Scientist: How does a nanobody hold a site where greasy side chains lie among lysines and exposed strand backbone? The target is a Flavobacterium protein, the secretion system C-terminal sorting domain-containing protein.

Target: MKNFYATLLLLLITCSFSLAQTKISFHKKGDNTAPADSDPLNLKYYPNPVKDVFYISFDKEITTIAVINFLGQTVIEKSIHSVQGSVDMSALAPGVYFIKVTTPSLSKTLKIIKE

Starting nanobody: QVQLQESGGGLVQAGGSLRLSCAASGSISDNSTMGWYRQAPGKEREFVAGIDDVGFKQYADSVKGRFTISRDNAKNTVYLQMNSLKPEDTAVYYCAVLQIYLDDGDDSELRFYYYWGQGTQVTVSS

Structure prediction before any mutation:
């Protein structure tokens, strides 16, 4: 029963989210970043540290997001196919994680802290 | 290039305690995890405990509450305090270091390098 496919289906809750909440600054030092809104790839991500849900946006399509724990294991992998995506990390243990963001042309890996 | 030296294994009665140590020599990156795995006869090597470079710890369910991992970054040494030992804890315990390299570019690459100690026998008699 450890195969968890139900969430994969996506509840594309599309957010009719207010686009407005796109500007997030990182307040925690030591999380590998300059201010998020000035990332050279125009990739924005928040929060870091994350407690529950991690959000990411880019000016081009994101294909997948993978969450890799500090043991090098991929613990979440999610298809996005959108300029915005999120990952529910609430069930993960606190610690260092690496988020691999893949687009059709490149991939970028971020170091974040889960609380 | 990383060499690992375990110590502290041995024979102990059920309910007893042992403290394992593992000193790492050579270069260890800032993004490193140190930890312990074990392998009982006829079984696959399994994760026991790990501690990341920030100090967060993770334990296998079977050892939570009984084992405590800690690390001394100045000495590049990881410790495993094992209390309330059970016969099921009998295994060869391996120190492990996972070095994680993260390139800082537009197309960043994440590379993992695993280093293993020689193992130390822990035997828990009933």
């Amino acid at each position: 029963m450890k195969n968890f496919y139900a969430t994969l289906l996506l509840l594309l809750i599309t957010c009719s989210f207010s686009l407005a909440q796109t500007k997030i600054s990182f307040h925690k030092k030591g999380d590998n970043t300059a201010p998020a809104d000035s990332d050279p790839l125009n990739l924005k991500y928040y929060p870091n540290p994350v407690k529950d849900v991690f959000y990411i946006s880019f000016d081009k399509e994101i294909t997948t997001i993978a969450v890799i724990n500090f043991l090098g294991q991929t613990v979440i992998e999610k298809s996005i196919h959108s300029v915005q995506g999120s990952v529910d990390m609430s069930a993960l243990a606190p610690g260092v994680y690496f988020i691999k963001v893949t687009t059709p042309s490149l991939s970028k890996t971020l170091k974040i802290i889960k609380e | 290039q990383v060499q690992l030296q375990e110590s502290g294994g041995g024979l102990v009665q059920a309910g007893g305690s042992l403290r394992l140590s593992c000193a790492a020599s050579g270069s260890i990156s800032d993004n490193s995890t140190m930890g312990w795995y074990r392998q009982a006869p006829g079984k696959e090597r399994e994760f026991v405990a790990g501690i990341d470079d920030v100090g967060f710890k993770q334990y296998a369910d079977s050892v939570k509450g009984r084992f405590t991992i800690s690390r001394d970054n100045a000495k590049n040494t990881v410790y495993l305090q094992m209390n309330s030992l059970k016969p099921e804890d009998t295994a060869v315990y391996y120190c492990a270091v996972l070095q994680i390299y993260l390139d800082d570019g537009d197309d960043s690459e994440l590379r993992f390098y695993y280093y293993w100690g020689q193992g130390t026998q822990v035997t828990v008699s009933s």

Colleague: It has to cover nonpolar surface while finding partners for the polar groups it buries. Every structure and outcome here is a computed prediction, with no measurement behind it. Numbering runs sequentially along each chain, without an antibody scheme. Mutations are always the binder's, and each step is compared with the parent sequence, the best design so far.

Scientist: Would S108E, in CDR3, bind better or worse than the starting design?

Colleague: Neither; the prediction is about the same, so it is left behind. Like serine, glutamate hydrogen-bonds to the backbone of target S107 and T109, and it adds a salt bridge to target K108. The binder repositions, with no net benefit.

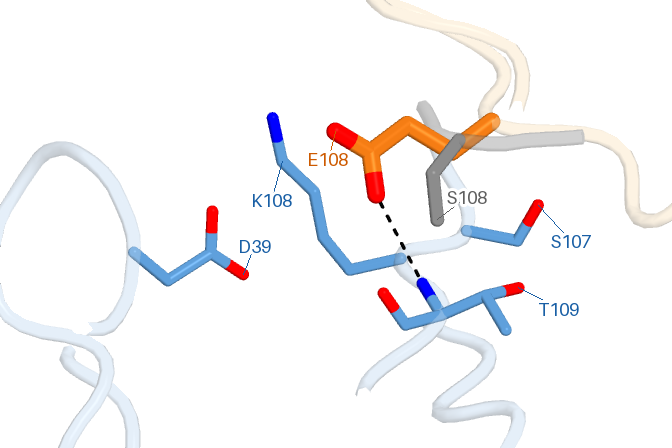
S108E near target S107, K108 and T109, with the old side chain gray, the new one orange and target residues blue. Dashes in these pictures mark polar contacts in a single prediction; the text goes by what most predictions agree on, which may be fewer bonds.

Scientist: True or false: V54L, in CDR2, binds less tightly than the parent sequence.

Colleague: False; it is predicted to bind more tightly, and is kept. Both residues rest against target V96, which the longer leucine may cover better. The gain comes even though the binder shifts and its D53 loses a salt bridge to target K111.

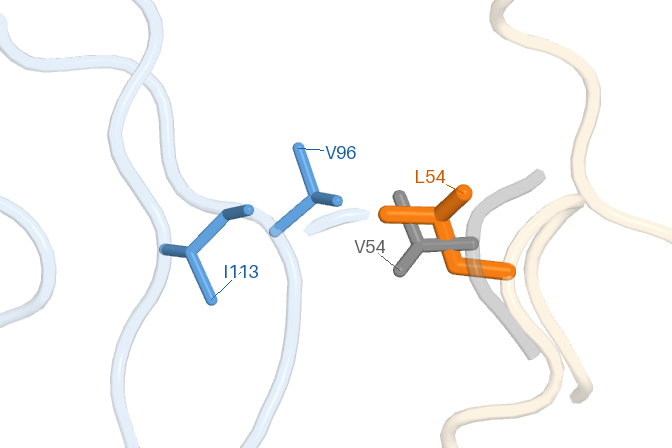
V54L with target V96 and I113.

Scientist: Briefly: S108E on this new parent sequence, and binding?

Colleague: Predicted to impair it, so it is dropped. The salt bridge to target K108 forms again, but the backbone bond to target S107 goes, and binder D106 leaves target L41. An added charge pair may not repay a displaced loop.

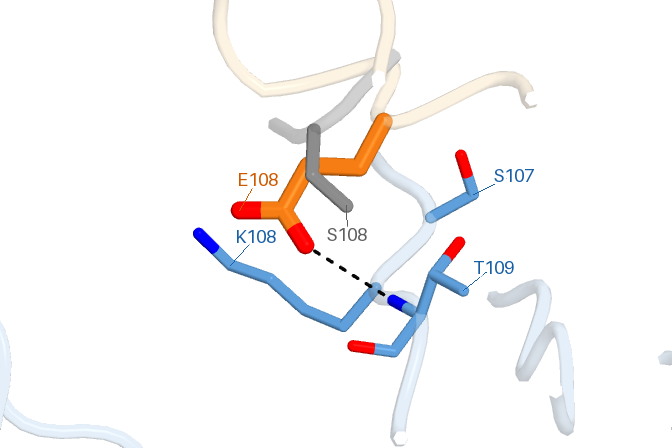
S108E with target S107, K108 and T109.

Scientist: Does F56L/D107Y reduce affinity?

Colleague: Yes, predicted affinity falls sharply, and no reliable complex emerges. In the parent sequence, F56 in CDR2 covers target P94, G95 and I113, while D107 in CDR3 hydrogen-bonds to target S107. A smaller leucine or a bulky tyrosine could be responsible.

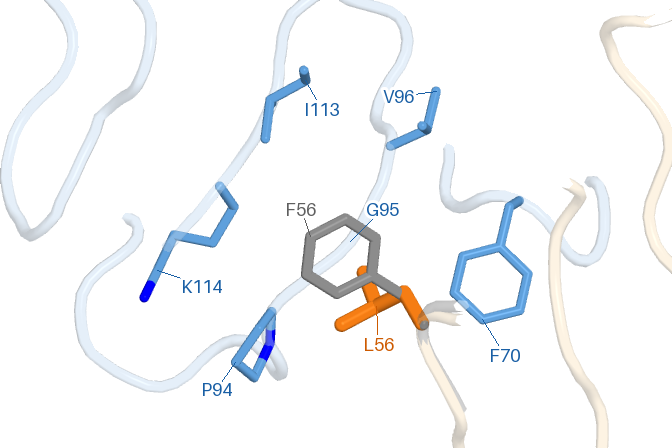
F56L overlaid on the earlier pose, near target P94, G95 and I113.

Scientist: Is Q58N/D107P/F112R a stronger binder?

Colleague: No, it is predicted to be weaker. In CDR2, N58 still meets target F70. In CDR3, proline keeps contact with target L106 but loses the bond to target S107, and R112 bonds to target G72 while giving up phenylalanine's contact with target I68. Either loss may matter.

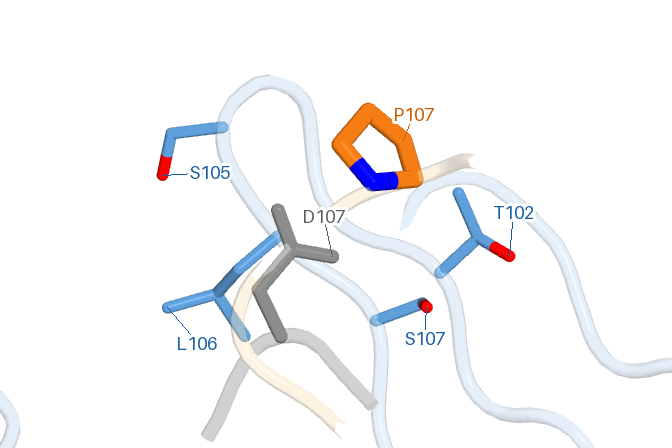
D107P with target L106 and S107.

Scientist: Will L54P/F112W/Y114M let the binder engage more strongly?

Colleague: No, far less strongly in the prediction, with no dependable placement. The original residues touch target V96, target I68 and G72, and the backbone of target L71, respectively. Proline restricts the backbone, tryptophan needs more room and methionine lacks a hydroxyl, but their effects cannot be separated.

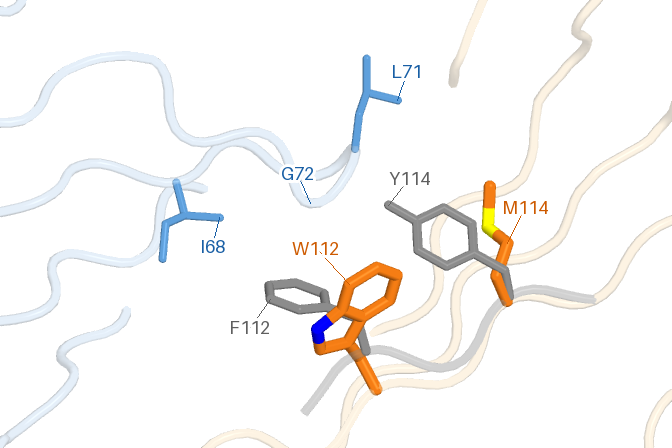
F112W/Y114M overlaid on the earlier pose, beside target I68, L71 and G72.

Scientist: Would T33S, in CDR1, bind better or worse?

Colleague: Better, as modelled, and it joins V54L in the parent sequence. Serine keeps threonine's contact with target F70 and the hydrogen bond to its backbone. Binder D53 regains target K111 and binder L54 reaches target I113, so shedding a methyl may help neighbours settle in this setting.

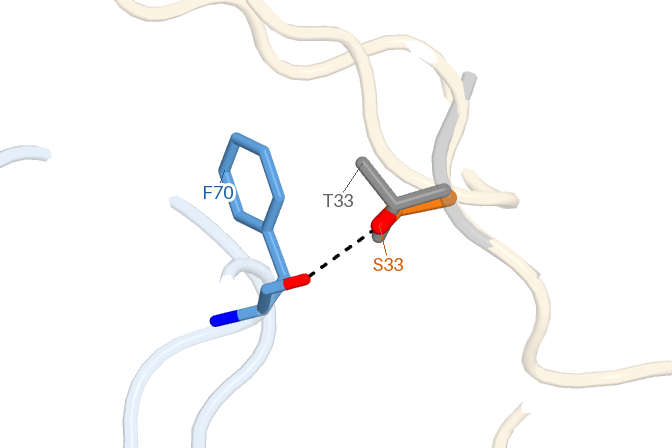
T33S beside target F70.

Scientist: True or false: N31R/I51L/D52E binds less tightly.

Colleague: True, predicted binding is much weaker. In CDR1, arginine replaces a hydrogen bond to target K111 with a nearby positive charge, probably a repulsive one. In CDR2, position 51 only grazes target F70 either way, and E52 loses the bond to target V96's backbone. The bonds from binder S33 and D53 also disappear.

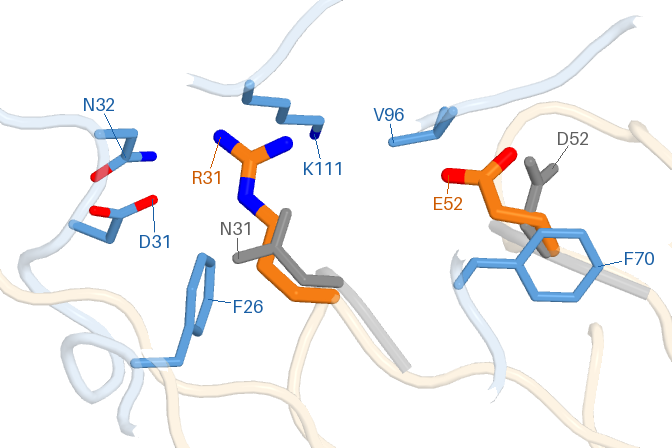
N31R/D52E with target F70, V96 and K111.

Scientist: Briefly: S33D/D53I/F56S/S108G and binding?

Colleague: Predicted to impair it severely, leaving no trustworthy structure. This puts a charge beside target F70, removes the acid paired with target K111, strips the ring from target P94 and loosens the backbone beside target S107. Any of these could contribute.

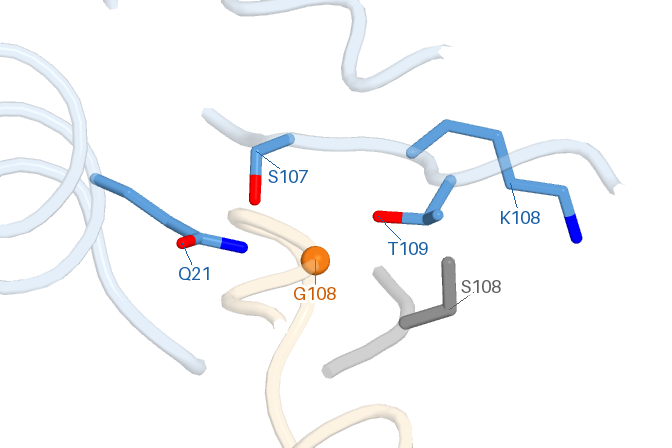
S108G overlaid on the earlier pose, near target S107, K108 and T109.

Scientist: Does D52L/F56N/L98F/D107Y reduce affinity?

Colleague: Yes, computed affinity drops steeply, and the arrangement is uncertain. Two aspartates that bond to the target's backbone are gone, position 56 turns polar over a nonpolar patch, and CDR3 position 98 grows where leucine meets target L71. No single cause stands out.

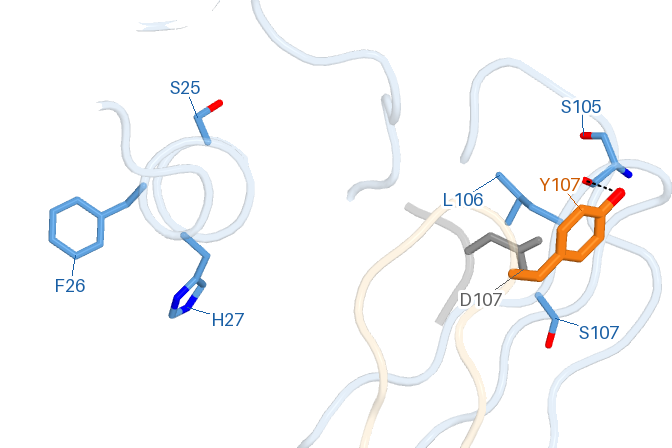
D107Y with target S105, L106 and S107.

Scientist: Is G50N/F56L/L98Y/D107G a stronger binder?

Colleague: No, it is predicted to be far weaker, without a credible complex. G50 in CDR2 skims target F70 and L98 meets target L71, so larger residues might crowd that loop. The binder also loses F56's ring and D107's side chain, which confounds the explanation.

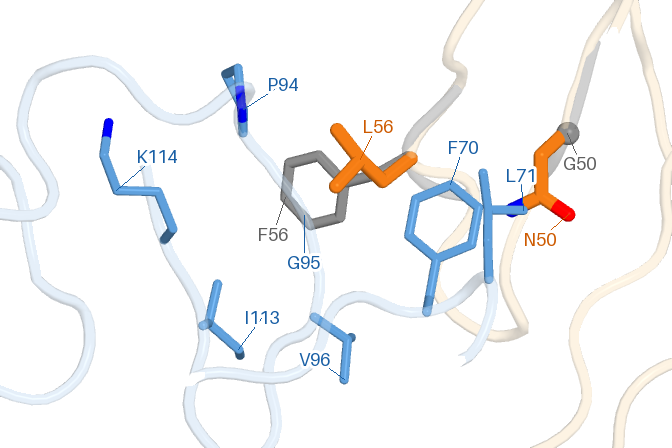
G50N/F56L overlaid on the earlier pose, near target F70, P94 and I113.

Scientist: Will D52S/S108E let the binder engage more strongly?

Colleague: Yes, more strongly by prediction, and both are carried forward. S52 still touches target F70 and V96, though without aspartate's backbone bond. E108 bonds to target S107 but forms no salt bridge. As the binder resettles, its F56 gains target V96 and its L102 gains target F98. Removing a charge beside nonpolar residues may help, but D52S is not tested alone.

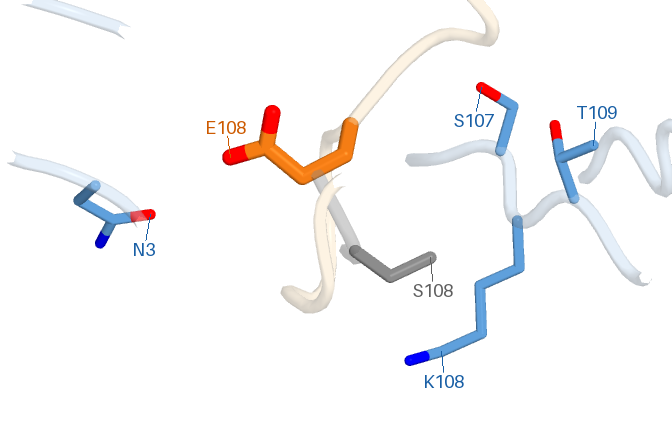
S108E with target S107, K108 and T109.

Scientist: Would Q58M bind better or worse?

Colleague: Neither; predicted binding is about level, and the parent sequence stands. Glutamine and methionine both lie against target F70 and L71, so the greasier side chain finds no new partner.

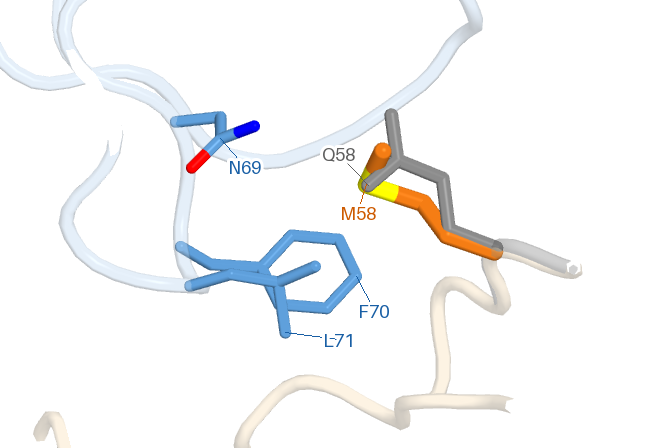
Q58M beside target N69, F70 and L71.

Scientist: True or false: Q58M/D106E/L110I/Y114H binds less tightly.

Colleague: False; it is predicted to bind more tightly and becomes the parent sequence. M58 keeps the same partners. In CDR3, position 106 stays peripheral, H114 gives up tyrosine's bond to target L71, and I110 adds target F98 to leucine's contact with target T109. That extra nonpolar contact is a plausible contributor, though not an isolated one.

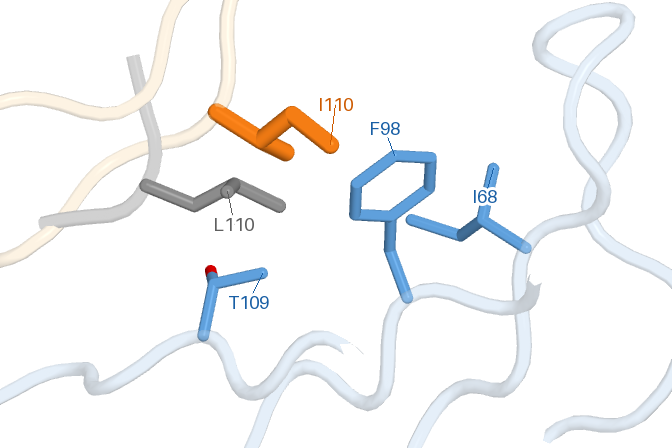
L110I with target I68, F98 and T109.

Scientist: Briefly: N31H/L54F/E106P/R111D and binding?

Colleague: Predicted to impair it greatly. H31 keeps the hydrogen bond to target K111 but loses target F98, while F54 adds target K111 to leucine's partners, V96 and I113. Binder positions 106 and 111 touch little before or after. These contacts do not explain so large a drop.

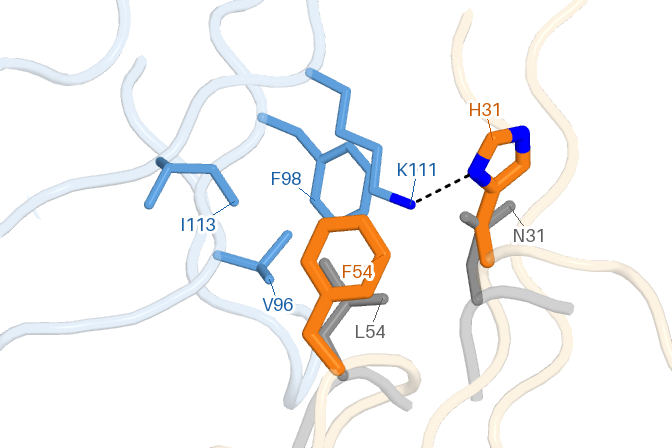
N31H/L54F with target V96, F98, K111 and I113.

Scientist: Does S33Y/I100F/Y113E reduce affinity?

Colleague: Yes, expected affinity falls a long way, with no convincing docked structure. S33 sits against target F70, and I100 in CDR3 against target F98, so aromatic replacements may not fit. Binder Y113 has no lasting target contact, although a charge there could affect the loop.

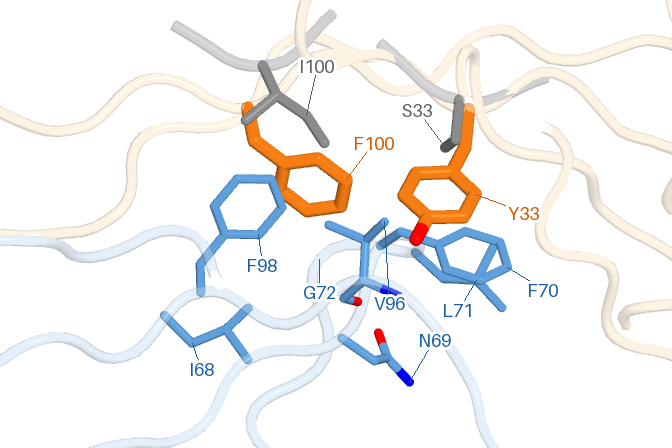
S33Y/I100F overlaid on the earlier pose, near target F70 and F98.

Scientist: Is G105L/E108F a stronger binder?

Colleague: No, it is predicted to be equivalent, and is not kept. In the parent sequence, these CDR3 residues make little or no contact. Leucine now brushes target K28 and phenylalanine leans on target K29, away from the main site, apparently adding little.

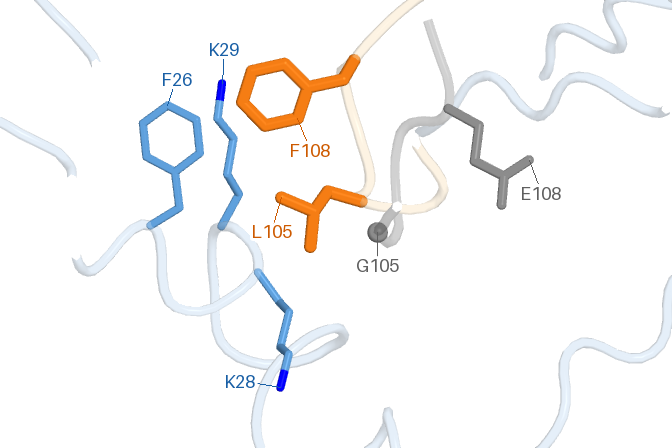
G105L/E108F with target F26, K28 and K29.

Scientist: Will S33T/Q99N/L102I let the binder engage more strongly?

Colleague: Yes, more strongly in the model, and all three are kept. T33 retains the bond to target F70, position 99 in CDR3 stays off the target, and I102 keeps leucine's partners, target F98 and T109. Elsewhere, binder F56 gains target F70, and binder E106 gains target L106 and K108. The loops may sit better, but since T33S helped earlier, threonine cannot simply take the credit.

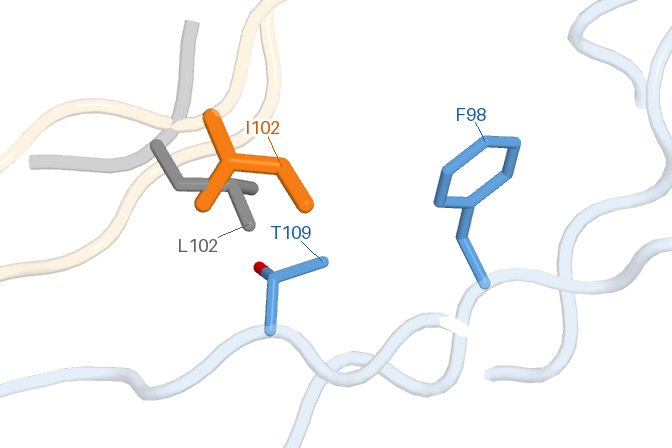
L102I with target F98 and T109.

Scientist: Which design comes out best overall?

Colleague: That one, which differs from the start by D52S/V54L/Q58M/Q99N/L102I/D106E/S108E/L110I/Y114H. Its predicted binding is far better, and its modelled interface is confident.

Final nanobody: QVQLQESGGGLVQAGGSLRLSCAASGSISDNSTMGWYRQAPGKEREFVAGISDLGFKMYADSVKGRFTISRDNAKNTVYLQMNSLKPEDTAVYYCAVLNIYIDDGEDEEIRFYHYWGQGTQVTVSS

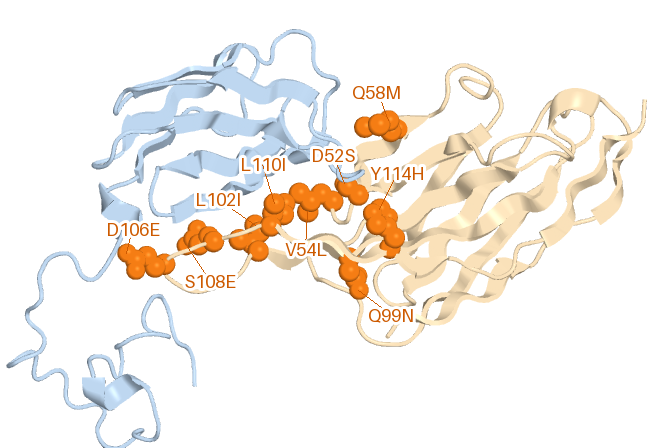
The final complex, with the target pale blue, the binder pale orange and side chains that differ from the start as orange spheres.

Scientist: So what does this target want from a binder?

Colleague: The predictions favor broad nonpolar coverage. Binder F56 spans target F70, P94, G95, V96 and I113, with L54 alongside on V96. Binder F47, M58 and L98 cover target L71, and F112 covers target I68 and G72. The binder's isoleucines at 100, 102 and 110 gather around target F98.

Among polar residues, they favor serine or threonine at binder position 33 for the backbone of target F70, a small serine at 52, and N31 and D53 facing target K111. Binder residues 106 to 109 follow the target strand from L106 to T109 through hydrogen bonds, with salt bridges from binder E108 to target K108 and binder E109 to target K100. The value of E108 depends on its surroundings.

They argue against replacing binder F56 or D107, placing positive charge near target K111, and putting bulky rings at binder positions 33, 54, 98 or 100. Those cautions all come from combined mutations, so each remains an inference.